Nanobody design against an FCP1 homology domain-containing protein

The site on this FCP1 homology domain-containing protein, from the Parcubacteria group, posed a problem of mixed chemistry. Aromatic and aliphatic side chains lay among glutamines, lysines, an arginine and a glutamate, spread over helices, strands and a loop. A binder had to cover the greasy parts without leaving polar groups buried and unpaired.

Target sequence: MIKALVSDFSRVILSPADENYVGGLNALHRNLSGLGDYNFWEYFRLNEDLLAFYQTIREQIPVYVFTSEYIQEHPALQPKMQGIFKYIFSAARLGLKKNDTETYKIIAEKINLKPEEILYIDDNKKNLDASNEAGMTVIHYESNDQVKKDVINILKKLFQN

Starting nanobody (VHH): QVQLQESGGGLVQAGGSLTLSCAVSGLISSIDAYGWFRQAPGKEREFVAAIDTLVGNTYYTDSVKGRFTISRDNAKNTVFLQMNSLKPEDTAVYYCAALKGNGIVGIRDPAYYNYWGQGTQVTVSS

Co-folded model of the target and the binder:
Amino acid sequence: MIKALVSDFSRVILSPADENYVGGLNALHRNLSGLGDYNFWEYFRLNEDLLAFYQTIREQIPVYVFTSEYIQEHPALQPKMQGIFKYIFSAARLGLKKNDTETYKIIAEKINLKPEEILYIDDNKKNLDASNEAGMTVIHYESNDQVKKDVINILKKLFQN
Amino acid sequence: QVQLQESGGGLVQAGGSLTLSCAVSGLISSIDAYGWFRQAPGKEREFVAAIDTLVGNTYYTDSVKGRFTISRDNAKNTVFLQMNSLKPEDTAVYYCAALKGNGIVGIRDPAYYNYWGQGTQVTVSS
């Protein structure tokens, strides 16, 4: 029975505003921050549609974020993310790697659930492989419509018990 | 629902140390973080330090890193702020606060905290 949803942040909840940018969001954030204060929404775009969906899921099960570094702590994001997530995990803050299977066992332990009780969403296949090996149910994020359908199907089956 | 009471403030010479305590009572199971904030005369209340209740991660404003330490004693429901190497600019009323139900979003922003103590004065003389 799925009892929690854990979502990746970069290229799921937050994307670069420039569709041609192919680098990491945390790397871009670090570079921009090194030049001084910058206008966050000039460089990043928030997936507000997916956030609204996560807000509806939170009525059923807790929703978490697991991200690699610190871009999620930028003040511009605070009013947009308020009230949605139970907790936001940072691999860097915890000294963990997102492509390591042990990481997902540790995340499950901190949530106080078994990996088999967790639904994990990420756009990165190495992270999905690591979480699946730990025992989590995984969804590869490709689009909002696809991920919403997949989440609803999984949760609908489990809540019908 | 949650009551917070600060203690340990006082007058101290520059370079000295103080430990602030925050006694926490009430319905604390939904508290996601505890924070210390301070307000000097004529200034807005500013973030000092926070500790989350899920993982125990700590957060500090830059001006206090390496000098202040936030900690928590779960058995006594008490949050502490150890303040070392105090400077005159640390003079302020210090407030303990609790963040409920926001998953540590806004942990550095006083507008996101739901419960507040009444404050304790810290005065650092030159």

Residues are numbered sequentially along each chain, without an antibody numbering scheme. All structures and changes in binding were computed, and none was confirmed by measurement. Each round made one edit to the baseline, the best design up to that point.

Round 1 put lysine in place of Asp32 in the binder's CDR1, where the aspartate only grazed target Lys86. Computed against the baseline, the edit was strongly negative for binding. The variant had no reliable pose. Bringing a positive charge near the target lysine may have caused repulsion, though so slight an original contact left the cause uncertain.

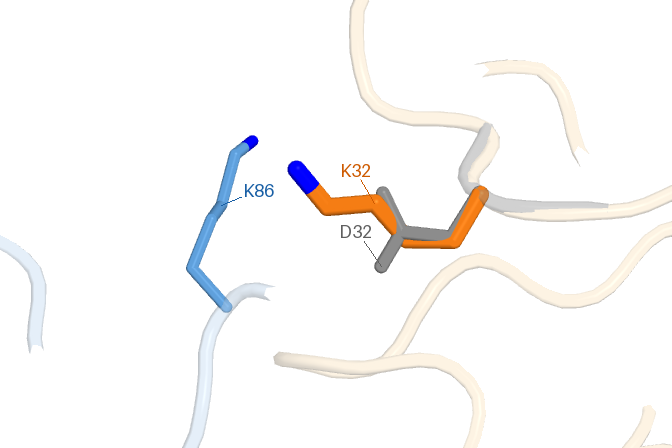
Lysine in place of Asp32 near target Lys86, with the variant laid onto the earlier design's pose, the old side chain gray, the new one orange and target residues blue. Dashes in these pictures mark polar contacts in a single prediction; the discussion ignores those that don't recur across predictions.

Round 2 put asparagine in place of Asp109, a CDR3 residue in marginal contact with target Gln78. Judged against the baseline, the edit conferred improved predicted binding. Asn109 formed a hydrogen bond to that glutamine. An amide can both donate and accept hydrogen bonds and costs less to desolvate than a carboxylate, which probably suited this neutral partner. The variant became the baseline.

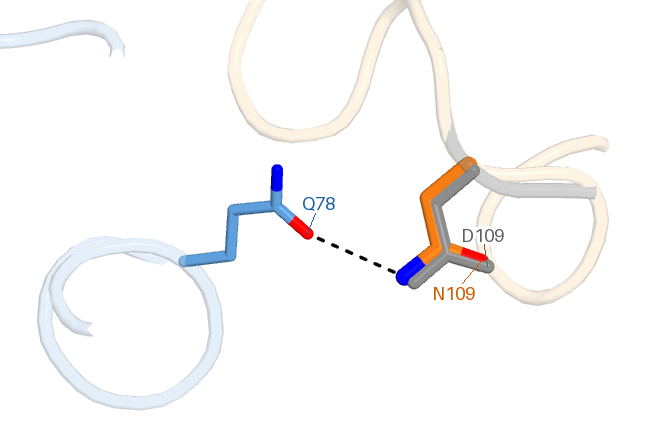
Asparagine in place of Asp109, with target Gln78.

Round 3 put tryptophan in place of Gly103 in CDR3, whose backbone was hydrogen bonded to the backbone of target Phe85. The variant was predicted to bind far worse. It could not be placed on the target with confidence. Two backbones this close probably left no room for an indole ring, and the loop may also have needed glycine's conformational freedom.

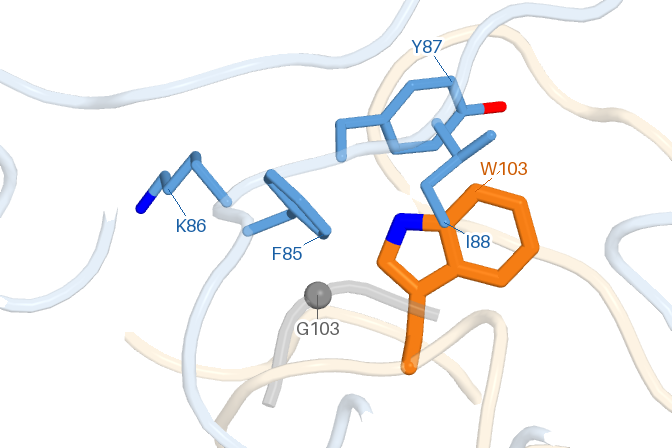
Tryptophan in place of Gly103, with target Phe85, Lys86, Tyr87 and Ile88.

Round 4 put histidine in place of Asn102 in CDR3. The asparagine rested against target Gln82 and hydrogen bonded to the backbone of target Gly83. The computed effect on binding was sharply negative, and no dependable complex emerged. Histidine can form hydrogen bonds, but its bulkier ring probably could not present a donor in the same place.

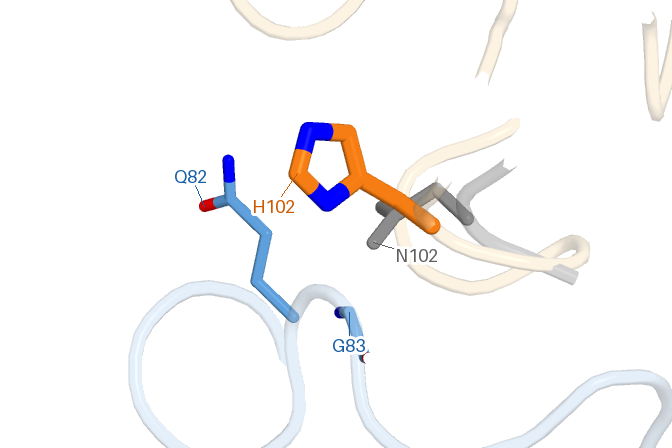
Histidine in place of Asn102, with target Gln82 and Gly83.

Round 5 put glutamine in place of the same Asn102, keeping the amide that had met target Gln82 and Gly83 but adding a methylene. Relative to the baseline, this conferred greatly diminished predicted binding, again with an uncertain pose. Together with histidine, it suggested that the backbone hydrogen bond required asparagine's particular reach.

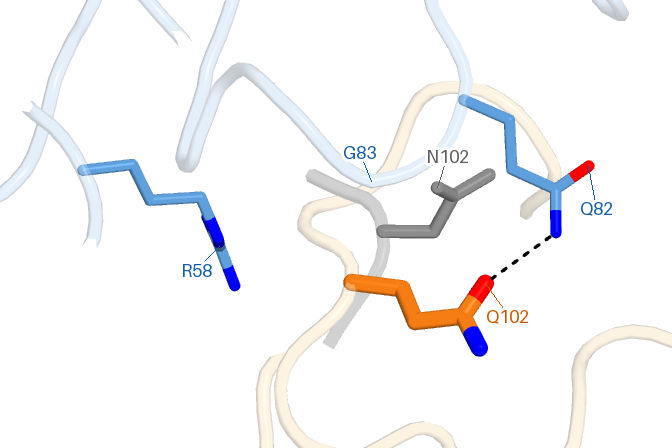
Glutamine in place of Asn102, with target Arg58, Gln82 and Gly83.

Round 6 put isoleucine in place of Leu54 in CDR2, which lay against the rings of target Tyr87 and Phe89. The variant was expected to bind much worse, and its position on the target was unresolved. Isoleucine is as large as leucine but branches at the beta carbon, so it may have crowded the binder's loop while reaching the rings less well.

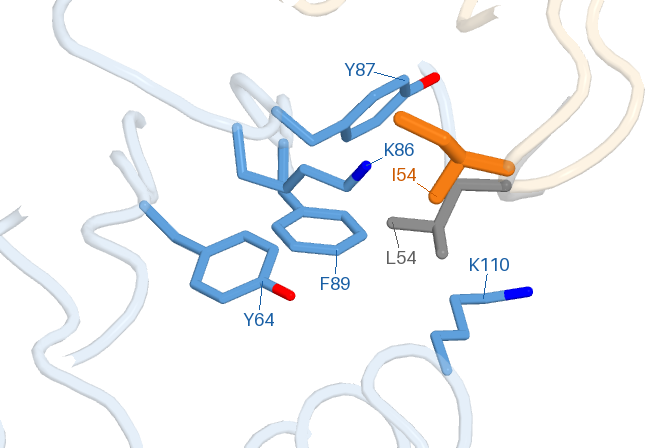
Isoleucine in place of Leu54, with target Tyr64, Lys86, Tyr87, Phe89 and Lys110.

Round 7 put arginine in place of Ile104, a CDR3 residue nestled against target Tyr87 and Ile88. Computed against the baseline, the edit was heavily negative for binding. No credible pose remained. The likely cost was trading a compact hydrophobic contact for a long, charged side chain that resists burial.

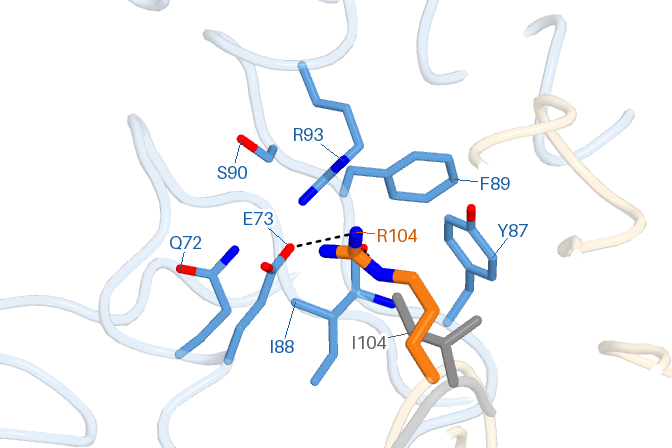
Arginine in place of Ile104, with target residues including Glu73, Tyr87, Ile88 and Arg93.

Round 8 put glutamate in place of Tyr59 in CDR2, which leaned on target Arg93. The edit conferred much weaker predicted binding than the baseline had. A salt bridge with the arginine might have seemed possible, but the variant found no convincing pose. The carboxylate may have been costly to desolvate, or repelled by target Glu73 in the same region.

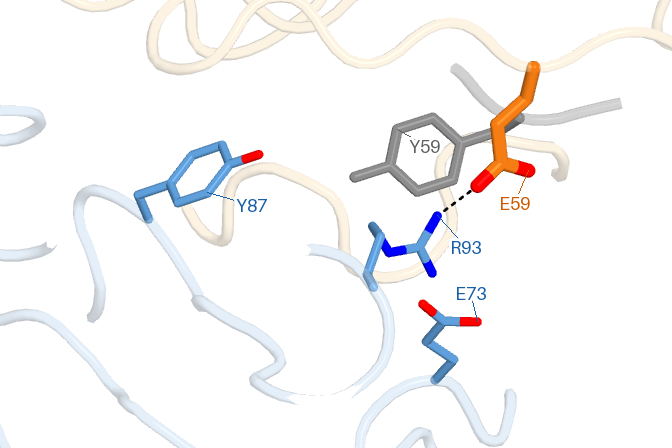
Glutamate in place of Tyr59, with target Glu73, Tyr87 and Arg93.

Round 9 put proline in place of the binder's Asp32, the CDR1 residue that brushed target Lys86. This variant was predicted to bind far worse and lacked a trustworthy pose. Proline restricts the backbone and may have distorted the loop. Like lysine, it also removed a negative charge near target Lys86, so the aspartate may have mattered more than its faint contact implied.

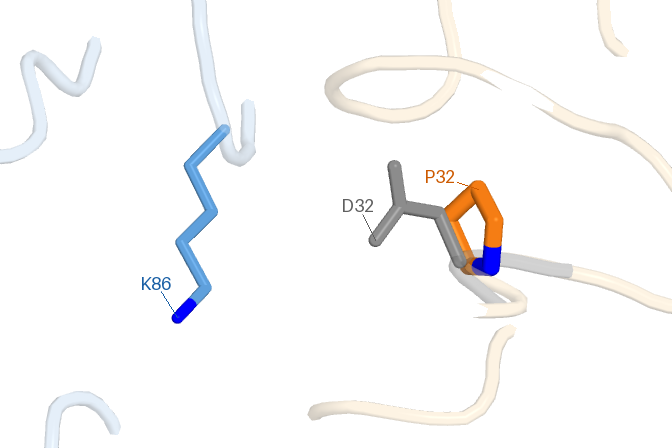
Proline in place of Asp32, with target Lys86.

Round 10 put isoleucine in place of Val105 in CDR3, which sat against target Gln78 and Met81. The computed outcome was strongly negative for binding, with no well-defined complex. The edit added only a methyl group, which suggested that the valine already filled the available space.

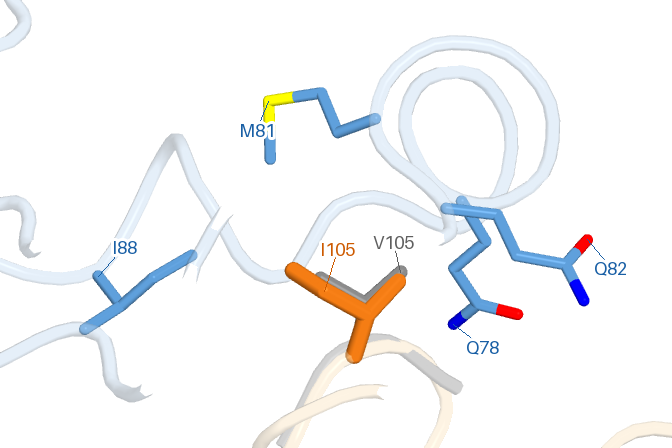
Isoleucine in place of Val105, with target Gln78, Met81, Gln82 and Ile88.

Round 11 put phenylalanine in place of the binder's Leu54, the CDR2 contact with target Tyr87 and Phe89. Judged against the baseline, it conferred better predicted binding. Phe54 kept those partners and also reached target Tyr64 and Lys110, while binder Asn57 lost its contact with target Arg93. A flat ring probably covered this aromatic patch and the lysine's aliphatic stem more fully, without isoleucine's branching near the backbone. The new baseline carried Phe54 and Asn109.

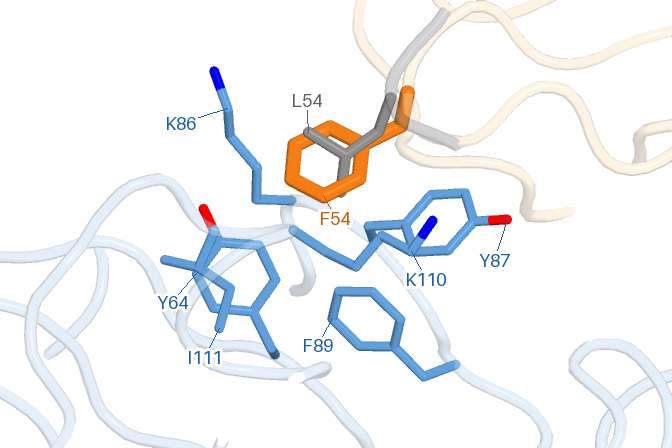
Phenylalanine in place of Leu54, with target Tyr64, Lys86, Tyr87, Phe89, Lys110 and Ile111.

Round 12 put glutamate in place of Asp52 in CDR2, which both touched target Tyr87 and hydrogen bonded to it. The variant was modelled as binding far worse, with no settled placement on the target. Since the charge was unchanged, the extra length probably carried the carboxylate out of hydrogen-bonding position.

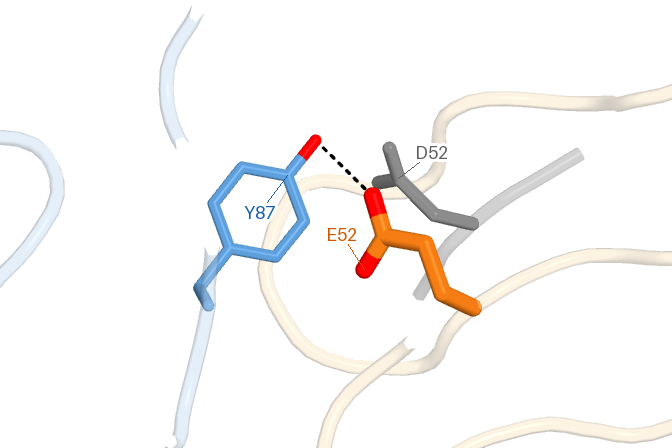
Glutamate in place of Asp52, with target Tyr87.

Round 13 put leucine in place of Tyr112, whose ring in CDR3 lay across target Gln78 and Gln82. Computed against the baseline, the edit was negative for binding. Leu112 retained only the Gln82 contact, and the rest of the interface shifted. Binder Asp32 gained packing and a salt bridge with target Lys86, and binder Val55 gained contact with target Phe89. Meanwhile binder Phe54 left target Lys110, binder Tyr59 left target Arg93, and binder Asn57 lost its hydrogen bond to target Tyr87. The smaller, nonpolar side chain apparently suited the glutamines less well, and the baseline stood.

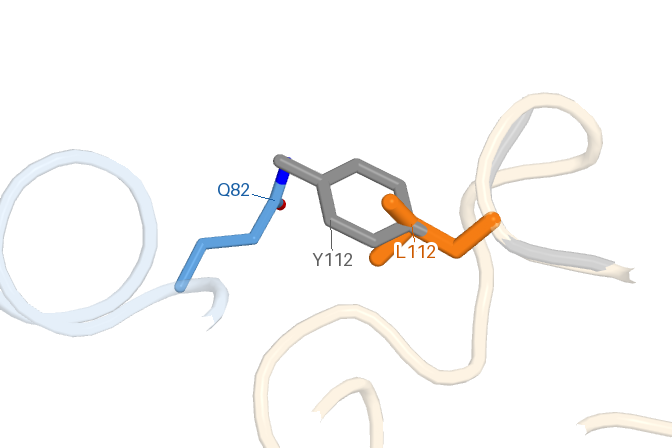
Leucine in place of Tyr112 beside target Gln82, with the old binder laid onto the new pose.

Round 14 put isoleucine in place of the binder's Gly103, which in this baseline made only light contact with target Phe85 and Lys86. The edit conferred severely diminished predicted binding, and the pose became unreliable. As with tryptophan, the simplest reading was that this part of CDR3 had little room for a side chain or needed glycine's backbone angles.

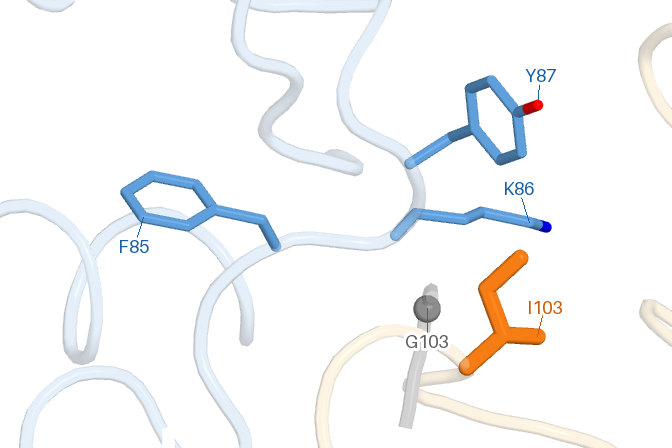
Isoleucine in place of Gly103, with target Phe85, Lys86 and Tyr87.

Round 15 put glutamine in place of the binder's Tyr59, the CDR2 neighbor of target Arg93. The variant was predicted to bind about equally well, and the baseline was kept. Gln59 still lay against the arginine, and binder Asn57 regained contact with it while losing its hydrogen bond to target Tyr87. Binder Arg108 lost its salt bridge with target Glu73 but also its unfavorable proximity to target Arg93. The ring thus seemed dispensable, which pointed to charge as glutamate's likely problem in round 8.

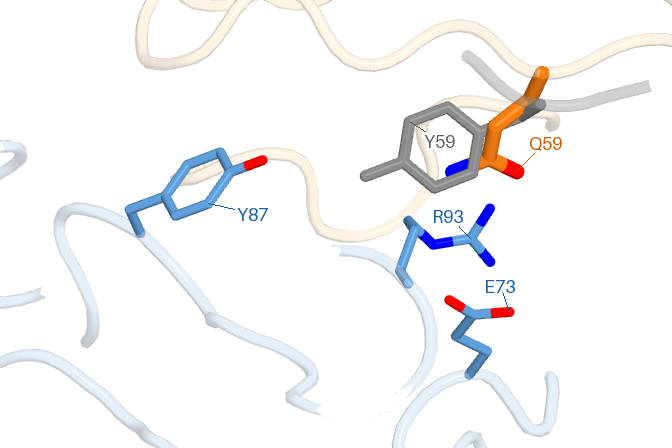
Glutamine in place of Tyr59, with target Glu73, Tyr87 and Arg93.

Round 16 put leucine in place of the binder's Val105, the CDR3 contact with target Gln78 and Met81. The computed effect on binding was negative, so valine stayed. Leu105 kept both partners and added target Gln82, so the contacts alone did not explain the decline. With isoleucine also disfavored, the position appeared sensitive to extra bulk.

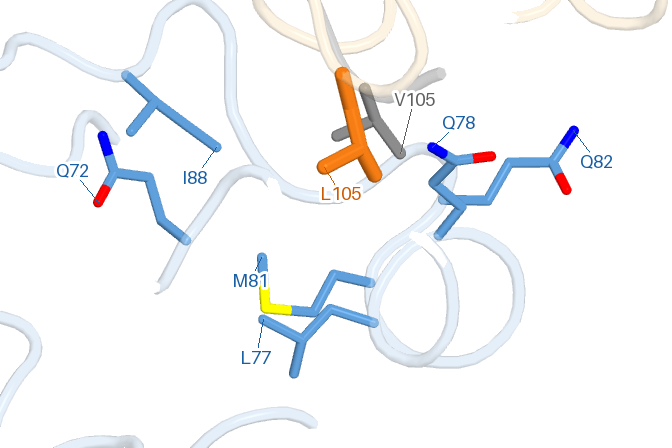
Leucine in place of Val105, with target residues including Gln78, Met81, Gln82 and Ile88.

Round 17 put phenylalanine in place of the binder's Tyr112, removing the hydroxyl from the ring that covered target Gln78 and Gln82. Against the baseline, this conferred far poorer predicted binding, and no firm pose was obtained. Both replacements here lacked the hydroxyl, which may have suited the polar surroundings or supported the loop. The contacts showed no hydrogen bond from it to the target, however, and did not explain why phenylalanine fared worse than leucine.

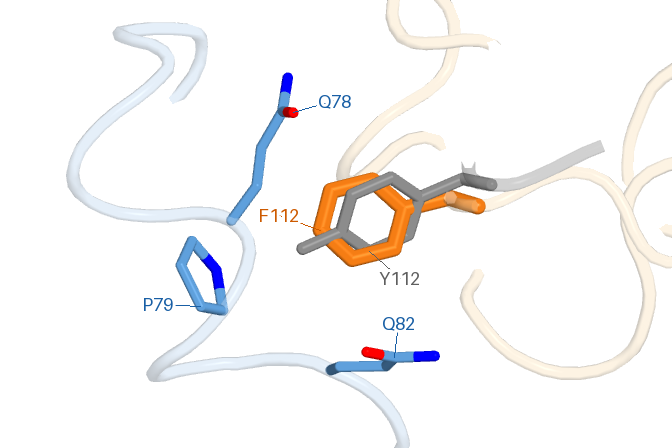
Phenylalanine in place of Tyr112, with target Gln78, Pro79 and Gln82.

Round 18 put phenylalanine in place of Arg108 in CDR3. The arginine formed a salt bridge with target Glu73 but also sat close to the like charge of target Arg93. The variant was predicted to bind better. Phe108 rested against the glutamate, with both the salt bridge and the like-charge pairing gone. Relief of repulsion, together with the ring's packing, probably outweighed the lost ion pair. The edit was carried forward.

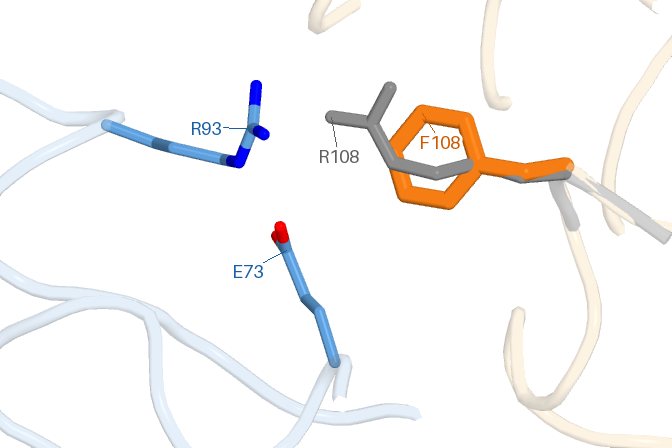
Phenylalanine in place of Arg108, with target Glu73 and Arg93.

That variant was the best design overall, combining phenylalanine in place of Leu54, phenylalanine in place of Arg108 and asparagine in place of Asp109. It was predicted to bind far better than the starting nanobody, with moderate confidence in the modelled interface.

Final nanobody: QVQLQESGGGLVQAGGSLTLSCAVSGLISSIDAYGWFRQAPGKEREFVAAIDTFVGNTYYTDSVKGRFTISRDNAKNTVFLQMNSLKPEDTAVYYCAALKGNGIVGIFNPAYYNYWGQGTQVTVSS

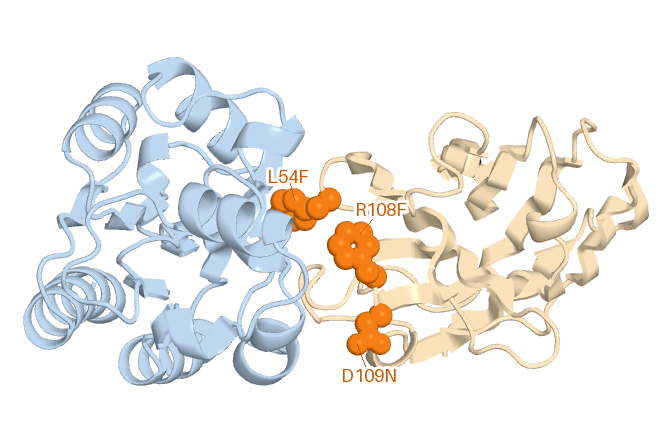
The whole final complex, with the target pale blue, the binder pale orange and the side chains that differ from the start as orange spheres.

The predictions favored a binder centered on target Tyr87, with CDR2 covering the aromatic patch around it. Binder position 54 did best with phenylalanine, which in the final model touched target Tyr64, Tyr87, Phe89, Lys110 and Ile111, with binder Val55 alongside. The short acid of binder Asp52 supplied a hydrogen bond to target Tyr87, and hydrophobic binder Ile104 lay against that tyrosine and target Ile88.

Along the target stretch from Gln78 to Phe85, the predictions favored a close fit from CDR3: asparagine at binder position 102 for the backbone of target Gly83, glycine at 103, the small valine at 105, a neutral amide at 109 for target Gln78, and tyrosine at 112 across the glutamines. Near target Glu73 and Arg93 they favored uncharged binder residues, with phenylalanine at 108 and tyrosine or glutamine at 59.

The predictions argued against extra length at binder positions 52 and 102, added bulk at 103 and 105, beta branching at 54, arginine at 104, an acid at 59, and lysine or proline in place of Asp32. Several seemingly conservative edits carried large predicted penalties, so chemical similarity was a poor guide to what this site would accept.